Changing a nanobody against a Streptomyces anti-sigma factor antagonist

The target is an anti-sigma factor antagonist from an unclassified Streptomyces, or possibly one domain of it: MANGWTVVEANEEIDIVSAPLVHAAVIRRLAEDHRHFVLDLCSTHFLDSMGLGMIVAVTKRIKTRQGSLRIACSDERLLRVFFLGGLRHIYSFHDSVEQAIAQPPSEEGLAGWPGRRN

The starting nanobody, numbered sequentially along its chain: QVQLVESGGGLVQPGGSLRLSCAASGSNFFNIKMGWYRQAPGEQRESVASMNPNGTTTYADSVKGRFTISRDNAKNTVALQMNSLKPEDTAVYYCHAKEKYNGVRMIYWGQGTQVTVSS

Predicted starting complex, target first:
């Protein structure tokens, strides 16, 4: 299995226009046996319900393939979107991509995802 | 499919040489910026050398003159020739690539290969 990181750099806004593009990029790489992803939100200033739905959708697909997903984001407003949506314990959140990739990938990155005991 | 596999690491005496290789599988090798990073225990991962698609190279000051990055388009590989190795060069070396896919920036990291320089 590939053990390297695939970093997906999101746009400044994740909305109805850009969310499908990020989704397609992740799904394509999953089909190509990539398993370990970082979603880089460090330049993102806006995340709506379409964007959050996209993140949940790719998480389901990654989990099906025994992969992992870490979130790079330090903007407290965006973090609150995840927290209020009940997703605080699903992802590991990192202040930067550099911090997110500092440790090797592991299945424990989605340990809080519903349907997985640990 | 863009996957990066490093090879060529190992144990070497100070003053010795090693050649690292990174095989990139995938369709867009020629339009990808590629390079090498390294990380010693307890330290941040740092850039060592990179090559833009147009062939322009950049090196960290600490390795300039000792390390050479090269690209073999026929084999879809990027290599790092490391000469005059010092104990301070001991680290895990990672192959790194950047591309754009349908307007989305993608960054890929290899698994890493250990380089140990000890007297």
């Amino acid at each position: 299995m590939a053990n390297g990181w695939t970093v997906v750099e999101a746009n400044e806004e994740i909305d109805i226009v850009s969310a499908p593009l990020v989704h397609a990029a992740v799904i394509r790489r999953l089909a190509e046996d990539h398993r370990h992803f970082v979603l880089d939100l460090c330049s993102t200033h806006f995340l709506d319900s379409m964007g959050l739905g996209m993140i949940v959708a790719v998480t389901k697909r990654i989990k099906t393939r025994q992969g992992s997903l870490r979130i790079a984001c330090s903007d407290e407003r965006l973090l609150r979107v995840f927290f209020l949506g009940g997703l605080r314990h699903i992802y590991s959140f990192h202040d930067s991509v550099e911090q997110a990739i500092a440790q090797p990938p592991s299945e424990e990155g989605l340990a809080g995802w519903p349907g997985r005991r640990n | 499919q863009v996957q990066l596999v490093e090879s060529g690491g190992g144990l070497v005496q100070p003053g010795g040489s090693l050649r690292l290789s990174c095989a990139a599988s995938g369709s867009n090798f020629f339009n990808i910026k590629m390079g090498w990073y390294r990380q010693a225990p307890g330290e941040q991962r740092e850039s060592v050398a990179s090559m833009n698609p147009n062939g322009t190279t950049t090196y960290a000051d600490s390795v300039k003159g000792r390390f050479t990055i090269s690209r073999d388009n026929a084999k879809n590989t990027v290599a790092l020739q490391m000469n005059s190795l010092k104990p301070e060069d001991t680290a895990v070396y990672y192959c790194h690539a950047k591309e754009k896919y349908n307007g989305v920036r993608m960054i890929y990291w290899g698994q890493g290969t250990q380089v140990t320089v000890s007297s």

All structures and binding outcomes here are computed predictions, and none has been measured in an assay.

Problem. Summarise the predicted binding consequence of the nanobody's Y101R/Y108L variant.

Solution. Greatly reduced binding is predicted. In the parent sequence, Y101 in the CDR3 loop rests against A25 and R28 of a target helix and hydrogen-bonds to R28. Binder Y108 touches target T6 and H34 and hydrogen-bonds to target R29. The variant cannot be placed reliably, so its contacts are unknown. Plausibly, the target's arginines repel the new arginine, while leucine has no hydroxyl to offer R29. Neither change is kept.

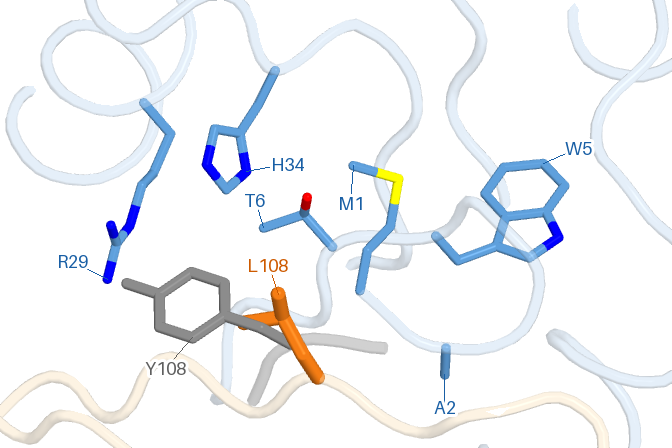
Y108L near target T6, R29 and H34, with the old side chain gray, the new one orange and target residues blue. These views use one predicted model apiece and draw its polar contacts as dashes; the text follows the consensus of the predictions, so the two can differ.

Problem. Is Y101I/Y108L a neutral change as far as predicted binding goes?

Solution. No, it is predicted to be detrimental. Binder I101 lies against target A25, R28 and R29, but both tyrosine hydrogen bonds are gone, and L108 retains only target H34. The binder's framework also loses hydrogen bonds to the target backbone. This variant differs from the previous one only at position 101, so isoleucine appears better tolerated there than arginine. The parent sequence stays.

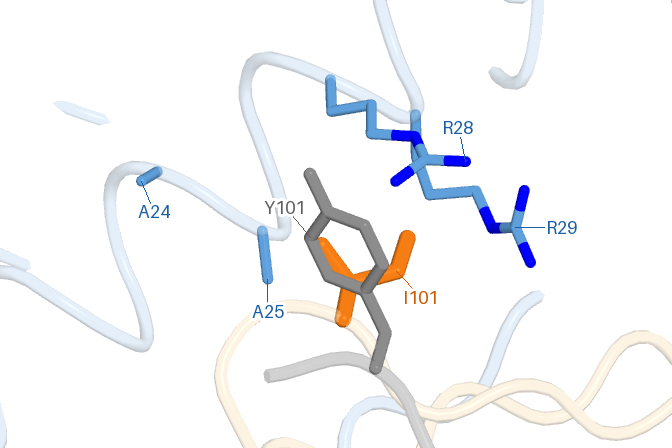
Y101I beside target A24, A25, R28 and R29.

Problem. Is the V104K/I107F variant worth pursuing for binding?

Solution. No, it is predicted to bind far worse. Binder V104 sits on the nonpolar target residues L21 and A25, while I107 touches target V7 and pairs with it backbone to backbone. No dependable pose emerges for the variant. Lysine's charge may be costly on a greasy patch, and phenylalanine may crowd the strand pairing, but their effects cannot be separated. Both are dropped.

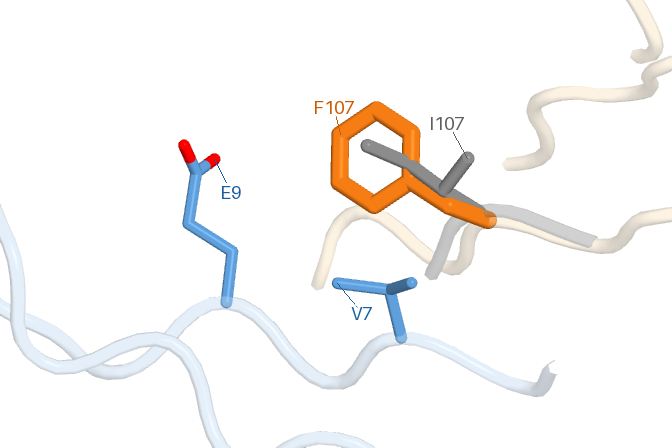
I107F near target V7 and E9, with the variant laid onto the earlier design's pose.

Problem. Does E99R/I107K hurt binding to the target?

Solution. Yes, modelled binding suffers badly. Binder E99 forms a salt bridge with target R29, and an arginine would turn that attraction into repulsion. This is a likely cause, though the complex is too uncertain to show it, and lysine also replaces the isoleucine that lay against target V7. The parent sequence is retained.

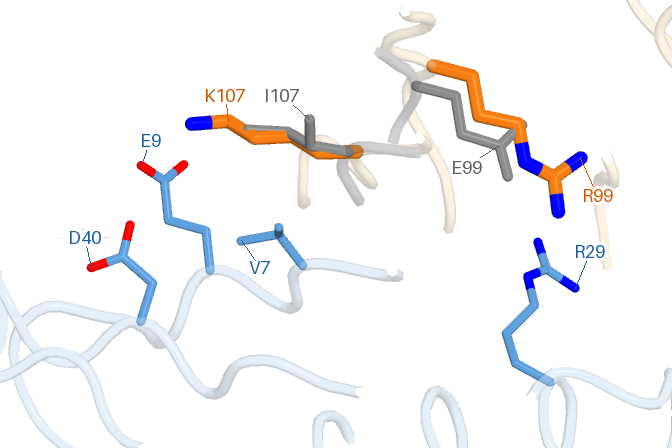
I107K and E99R with target V7, E9, R29 and D40, the variant laid onto the earlier design's pose.

Problem. Compared with the parent sequence, does the Y101W/I107R version have improved binding?

Solution. Yes, computed binding has improved. Binder W101 gives up the hydrogen bond to target R28 but spreads over A24, A25, R28 and R29. A broad aromatic ring suits small alanines flanked by long arginine side chains. Binder R107 preserves the backbone pairing and contact with target V7 and adds a salt bridge to target D40. Either change could account for the gain, and both enter the parent sequence.

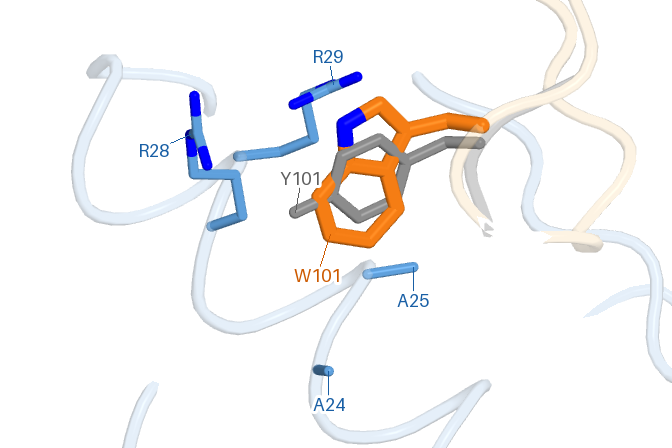
Y101W over target A24, A25, R28 and R29.

Problem. If Y108I is introduced, what happens to binding?

Solution. Predicted binding decreases. Binder I108 still touches target H34 but loses tyrosine's contact with target T6 and its hydrogen bond to R29. New contacts elsewhere, including binder M106 against target R29, do not make up for this. As the only change, it suggests that a short hydrocarbon leaves these polar neighbours poorly served. Y108 stays.

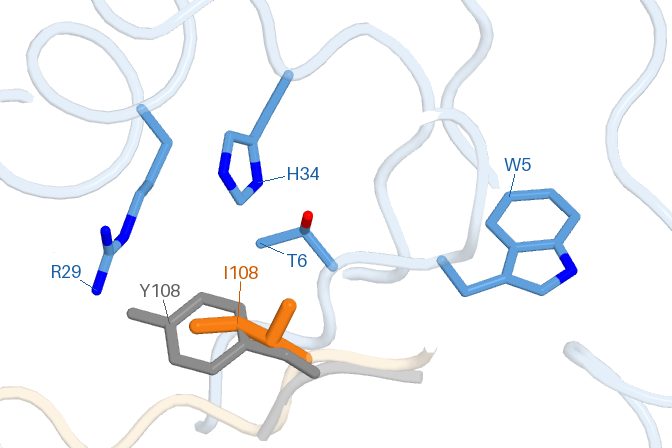
Y108I among target W5, T6, R29 and H34.

Problem. Summarise the binding consequence of the V104F variant.

Solution. Reduced binding is expected. Valine touches target L21 and A25, whereas phenylalanine touches L21 and V22 and loses A25. Both side chains are hydrophobic, so the difficulty is probably shape: a large, flat ring may not settle against the helix as a compact branched group does. The change is discarded.

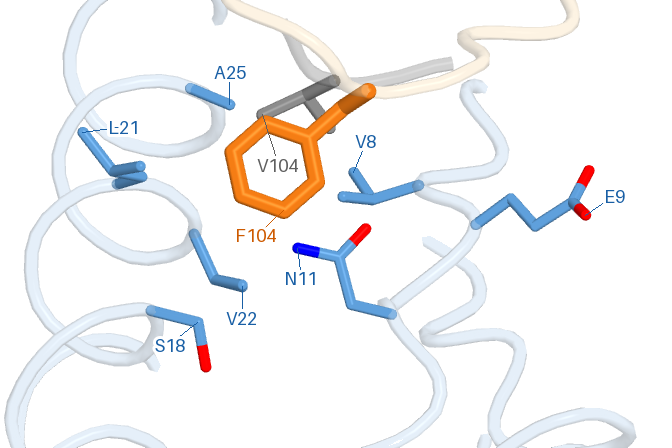
V104F with target V8, E9, L21, V22 and A25.

Problem. Is R105Y/Y108Q neutral as far as binding goes?

Solution. No, it is predicted to be severely detrimental. Binder R105 lies against target E9 and pairs with its backbone, and tyrosine would remove the positive charge beside that acid. Glutamine at binder position 108 is polar, but may not reproduce tyrosine's contacts with target T6, R29 and H34. With no trustworthy pose, these explanations remain guesses. Neither change is carried forward.

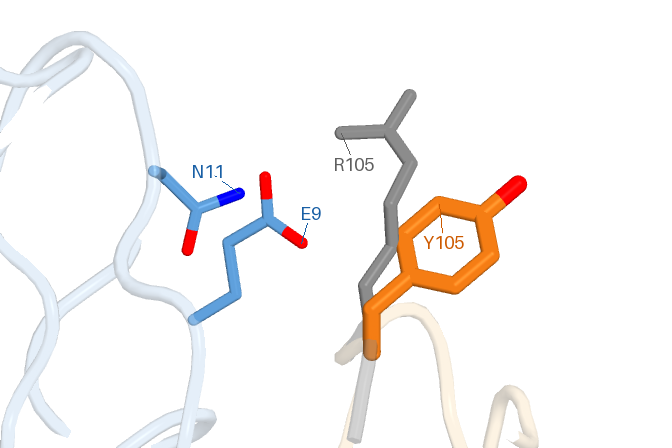
R105Y beside target E9 and N11.

Problem. Is the E99G/M106L variant worth pursuing for binding?

Solution. No, its predicted binding is much worse. Glycine removes the binder's carboxylate partner for target R29 and may loosen CDR3. Binder M106 bridges V8 on the target strand and A25 on the helix, a span that branched leucine may fit less well than flexible methionine. The variant's position on the target is unresolved, and neither change can be singled out. The parent sequence stands.

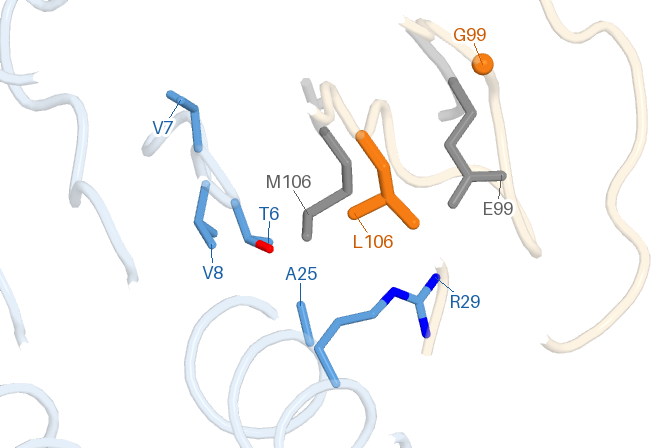
M106L and E99G with target T6, V7, V8, A25 and R29, the variant laid onto the earlier design's pose.

Problem. Does Y108D hurt binding to the target?

Solution. No, it is predicted to be essentially neutral. Tyrosine's ring and hydroxyl give way to an aspartate that hydrogen-bonds to target T6 and H34 and forms a salt bridge with R29. Binder M106 gains target R29 but loses V8, and binder Q3 loses a hydrogen bond. Set beside Y108I, this suggests that engaging the polar neighbours matters more than having a ring. With no clear gain, Y108 remains.

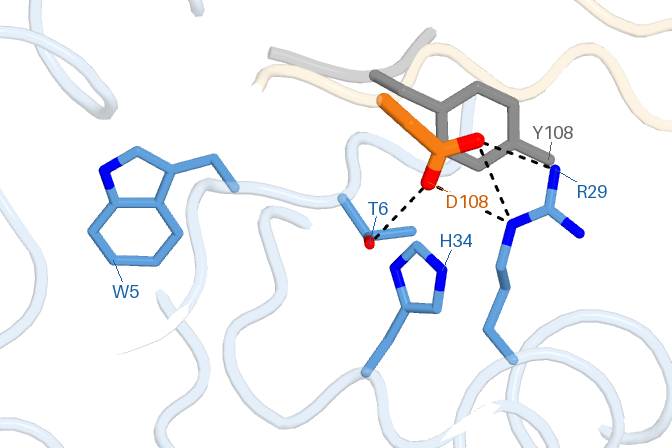
Y108D among target W5, T6, R29 and H34.

Problem. Compared with the parent sequence, does the N102R/V104I version have improved binding?

Solution. Yes, the prediction improves. Binder position 102 only grazes target L21 with either side chain, and I104 covers target L21 and A25 just as valine did. Isoleucine's extra carbon may fill that patch more snugly while keeping the branched shape. The contacts themselves do not explain the gain, however, and neither change is tried alone. Both join the parent sequence.

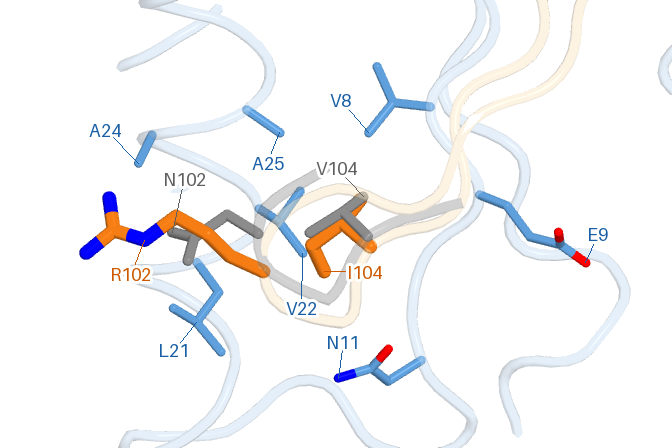
V104I and N102R near target L21, V22, A24 and A25.

Problem. If W101M/R105H is introduced, what happens to binding?

Solution. Computed binding decreases. Binder M101 keeps target A25 and R28 and picks up R29, but loses A24. Binder H105 preserves the pairing with target E9, while binder R107 now forms a salt bridge with that acid. Binder E99 loses a salt bridge to target R28, and I104 comes off target A25. A looser hold on the helix may be responsible, though the weaker charge of histidine could contribute. W101 and R105 stay.

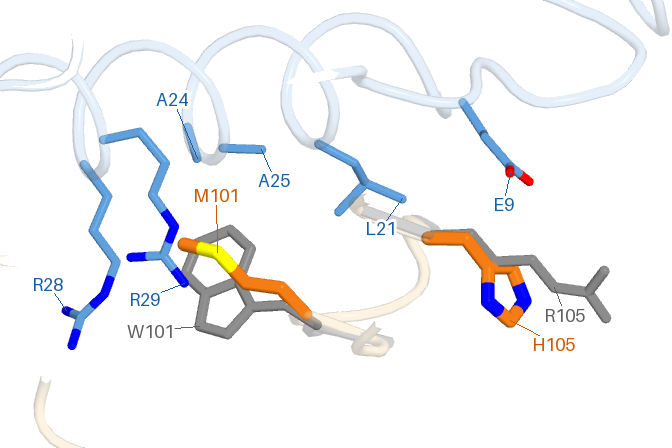
W101M and R105H with target E9, A24, A25, R28 and R29.

Problem. Summarise the binding consequence of the N28L variant.

Solution. Enhanced binding is predicted. Binder N28, in CDR1, has no lasting contact with the target, whereas leucine rests against H34 in a target loop. Binder Q3 also reaches that histidine, and binder S27 gains hydrogen bonds to target R29 and E32. A nonpolar side chain against the histidine ring seems to anchor CDR1 and bring its neighbour into play. N28L is added to the parent sequence.

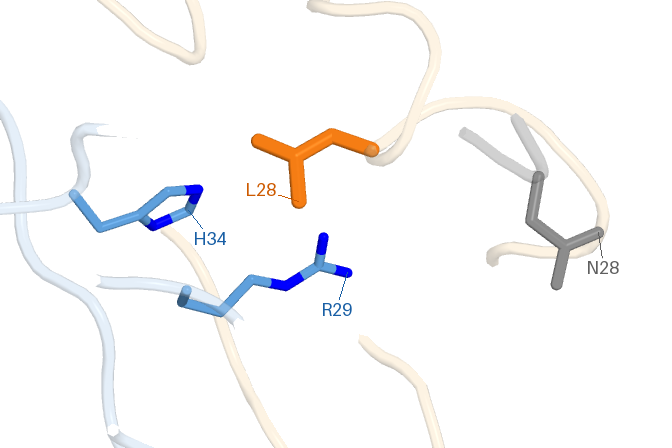
N28L near target R29 and H34, with the old binder laid onto the new pose.

Problem. Is R107T a neutral change as far as binding goes?

Solution. No, it is modelled as detrimental. Threonine keeps the backbone pairing with target V7 and even adds contact with it. Arginine shows no salt bridge to target D40 in this parent sequence, so the local contacts do not explain the decline. The losses are in CDR1, where binder S27 gives up a hydrogen bond to target R29 and L28 leaves target H34, perhaps through a shift of the whole nanobody. R107 is retained.

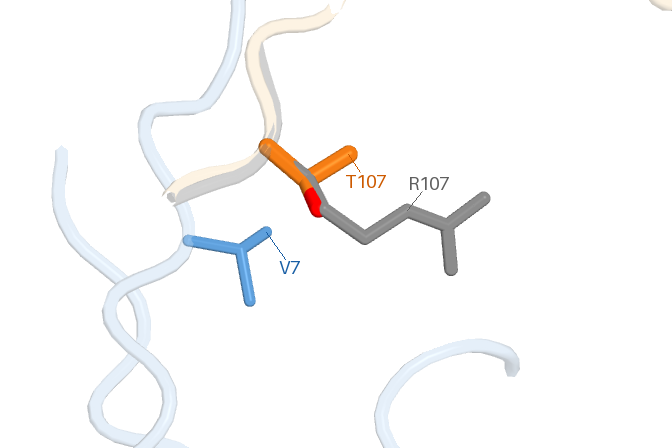
R107T beside target V7.

Problem. Is the R102K/Y108V variant worth pursuing for binding?

Solution. No, it is expected to bind far worse. Binder K102 keeps the charge and, like arginine, hardly meets target L21. Binder V108 holds only target H34, losing T6 and the contact and hydrogen bond with R29. Binder W109 also loses its side-chain contact with target W5. The resemblance to Y108I makes valine the likelier cause, although this pair does not isolate it. Both changes are dropped.

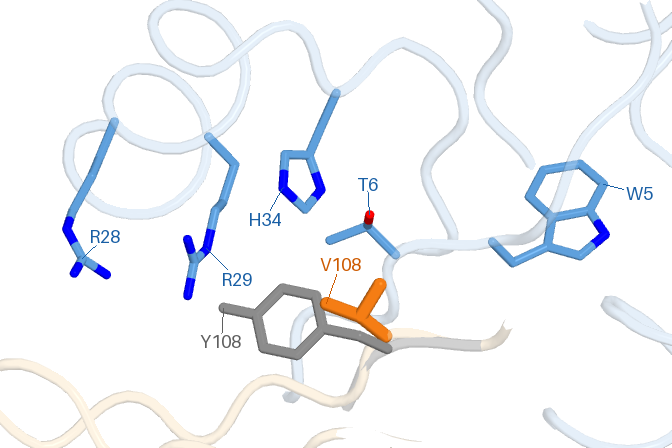
Y108V among target W5, T6, R28, R29 and H34.

Problem. Does S27V hurt binding to the target?

Solution. Yes, predicted binding suffers. Binder S27 hydrogen-bonds to target R29 through both backbone and side chain, and also to target E32. Valine has no hydroxyl and merely brushes R29. Binder L28 and Q3 lose target H34, though binder V2 takes up contact with it. The small polar side chain apparently helps hold CDR1 against these charged residues, and S27 stays.

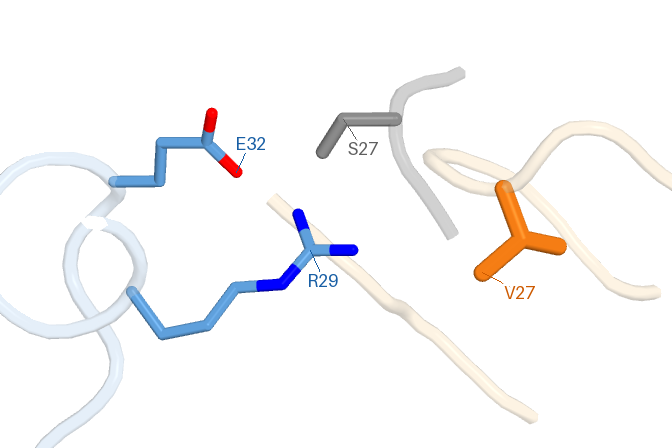
S27V beside target R29 and E32.

The best design overall is N28L/Y101W/N102R/V104I/I107R, which has a confidently modelled interface and is predicted to bind far better than the starting nanobody: QVQLVESGGGLVQPGGSLRLSCAASGSLFFNIKMGWYRQAPGEQRESVASMNPNGTTTYADSVKGRFTISRDNAKNTVALQMNSLKPEDTAVYYCHAKEKWRGIRMRYWGQGTQVTVSS

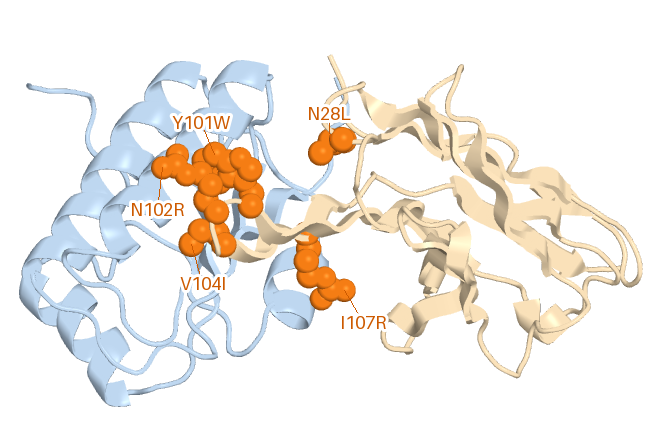
The whole final complex, with the target pale blue, the binder pale orange and the side chains that differ from the start as orange spheres.

The predictions favor a binder that pairs with the target's strand while covering the adjacent helix. Binder R105, R107 and W109 make backbone hydrogen bonds with target E9, V7 and W5, and M106 spans target V8 and A25. Arginine is preferred to threonine at binder position 107, for reasons that remain unclear. On the helix, the favored design has a broad aromatic at binder position 101, over target A24, A25 and R28, and a compact branched hydrophobe at 104, against target L21, V22 and A25. These two choices, like R102, come from paired changes, so their separate contributions are uncertain.

Around target R28, R29, E32 and H34, the predictions favor an acid at binder position 99, a small hydrogen-bonding residue at 27 and leucine at 28. Binder position 108 does best with a side chain that engages target T6, R29 and H34 together, as tyrosine and aspartate do. The changes to avoid on their own evidence are isoleucine at 108, phenylalanine at 104, threonine at 107 and valine at 27. Paired changes also caution against other aliphatic residues or glutamine at 108, positive charge at 99, 101 or 104, and replacing R105 or M106.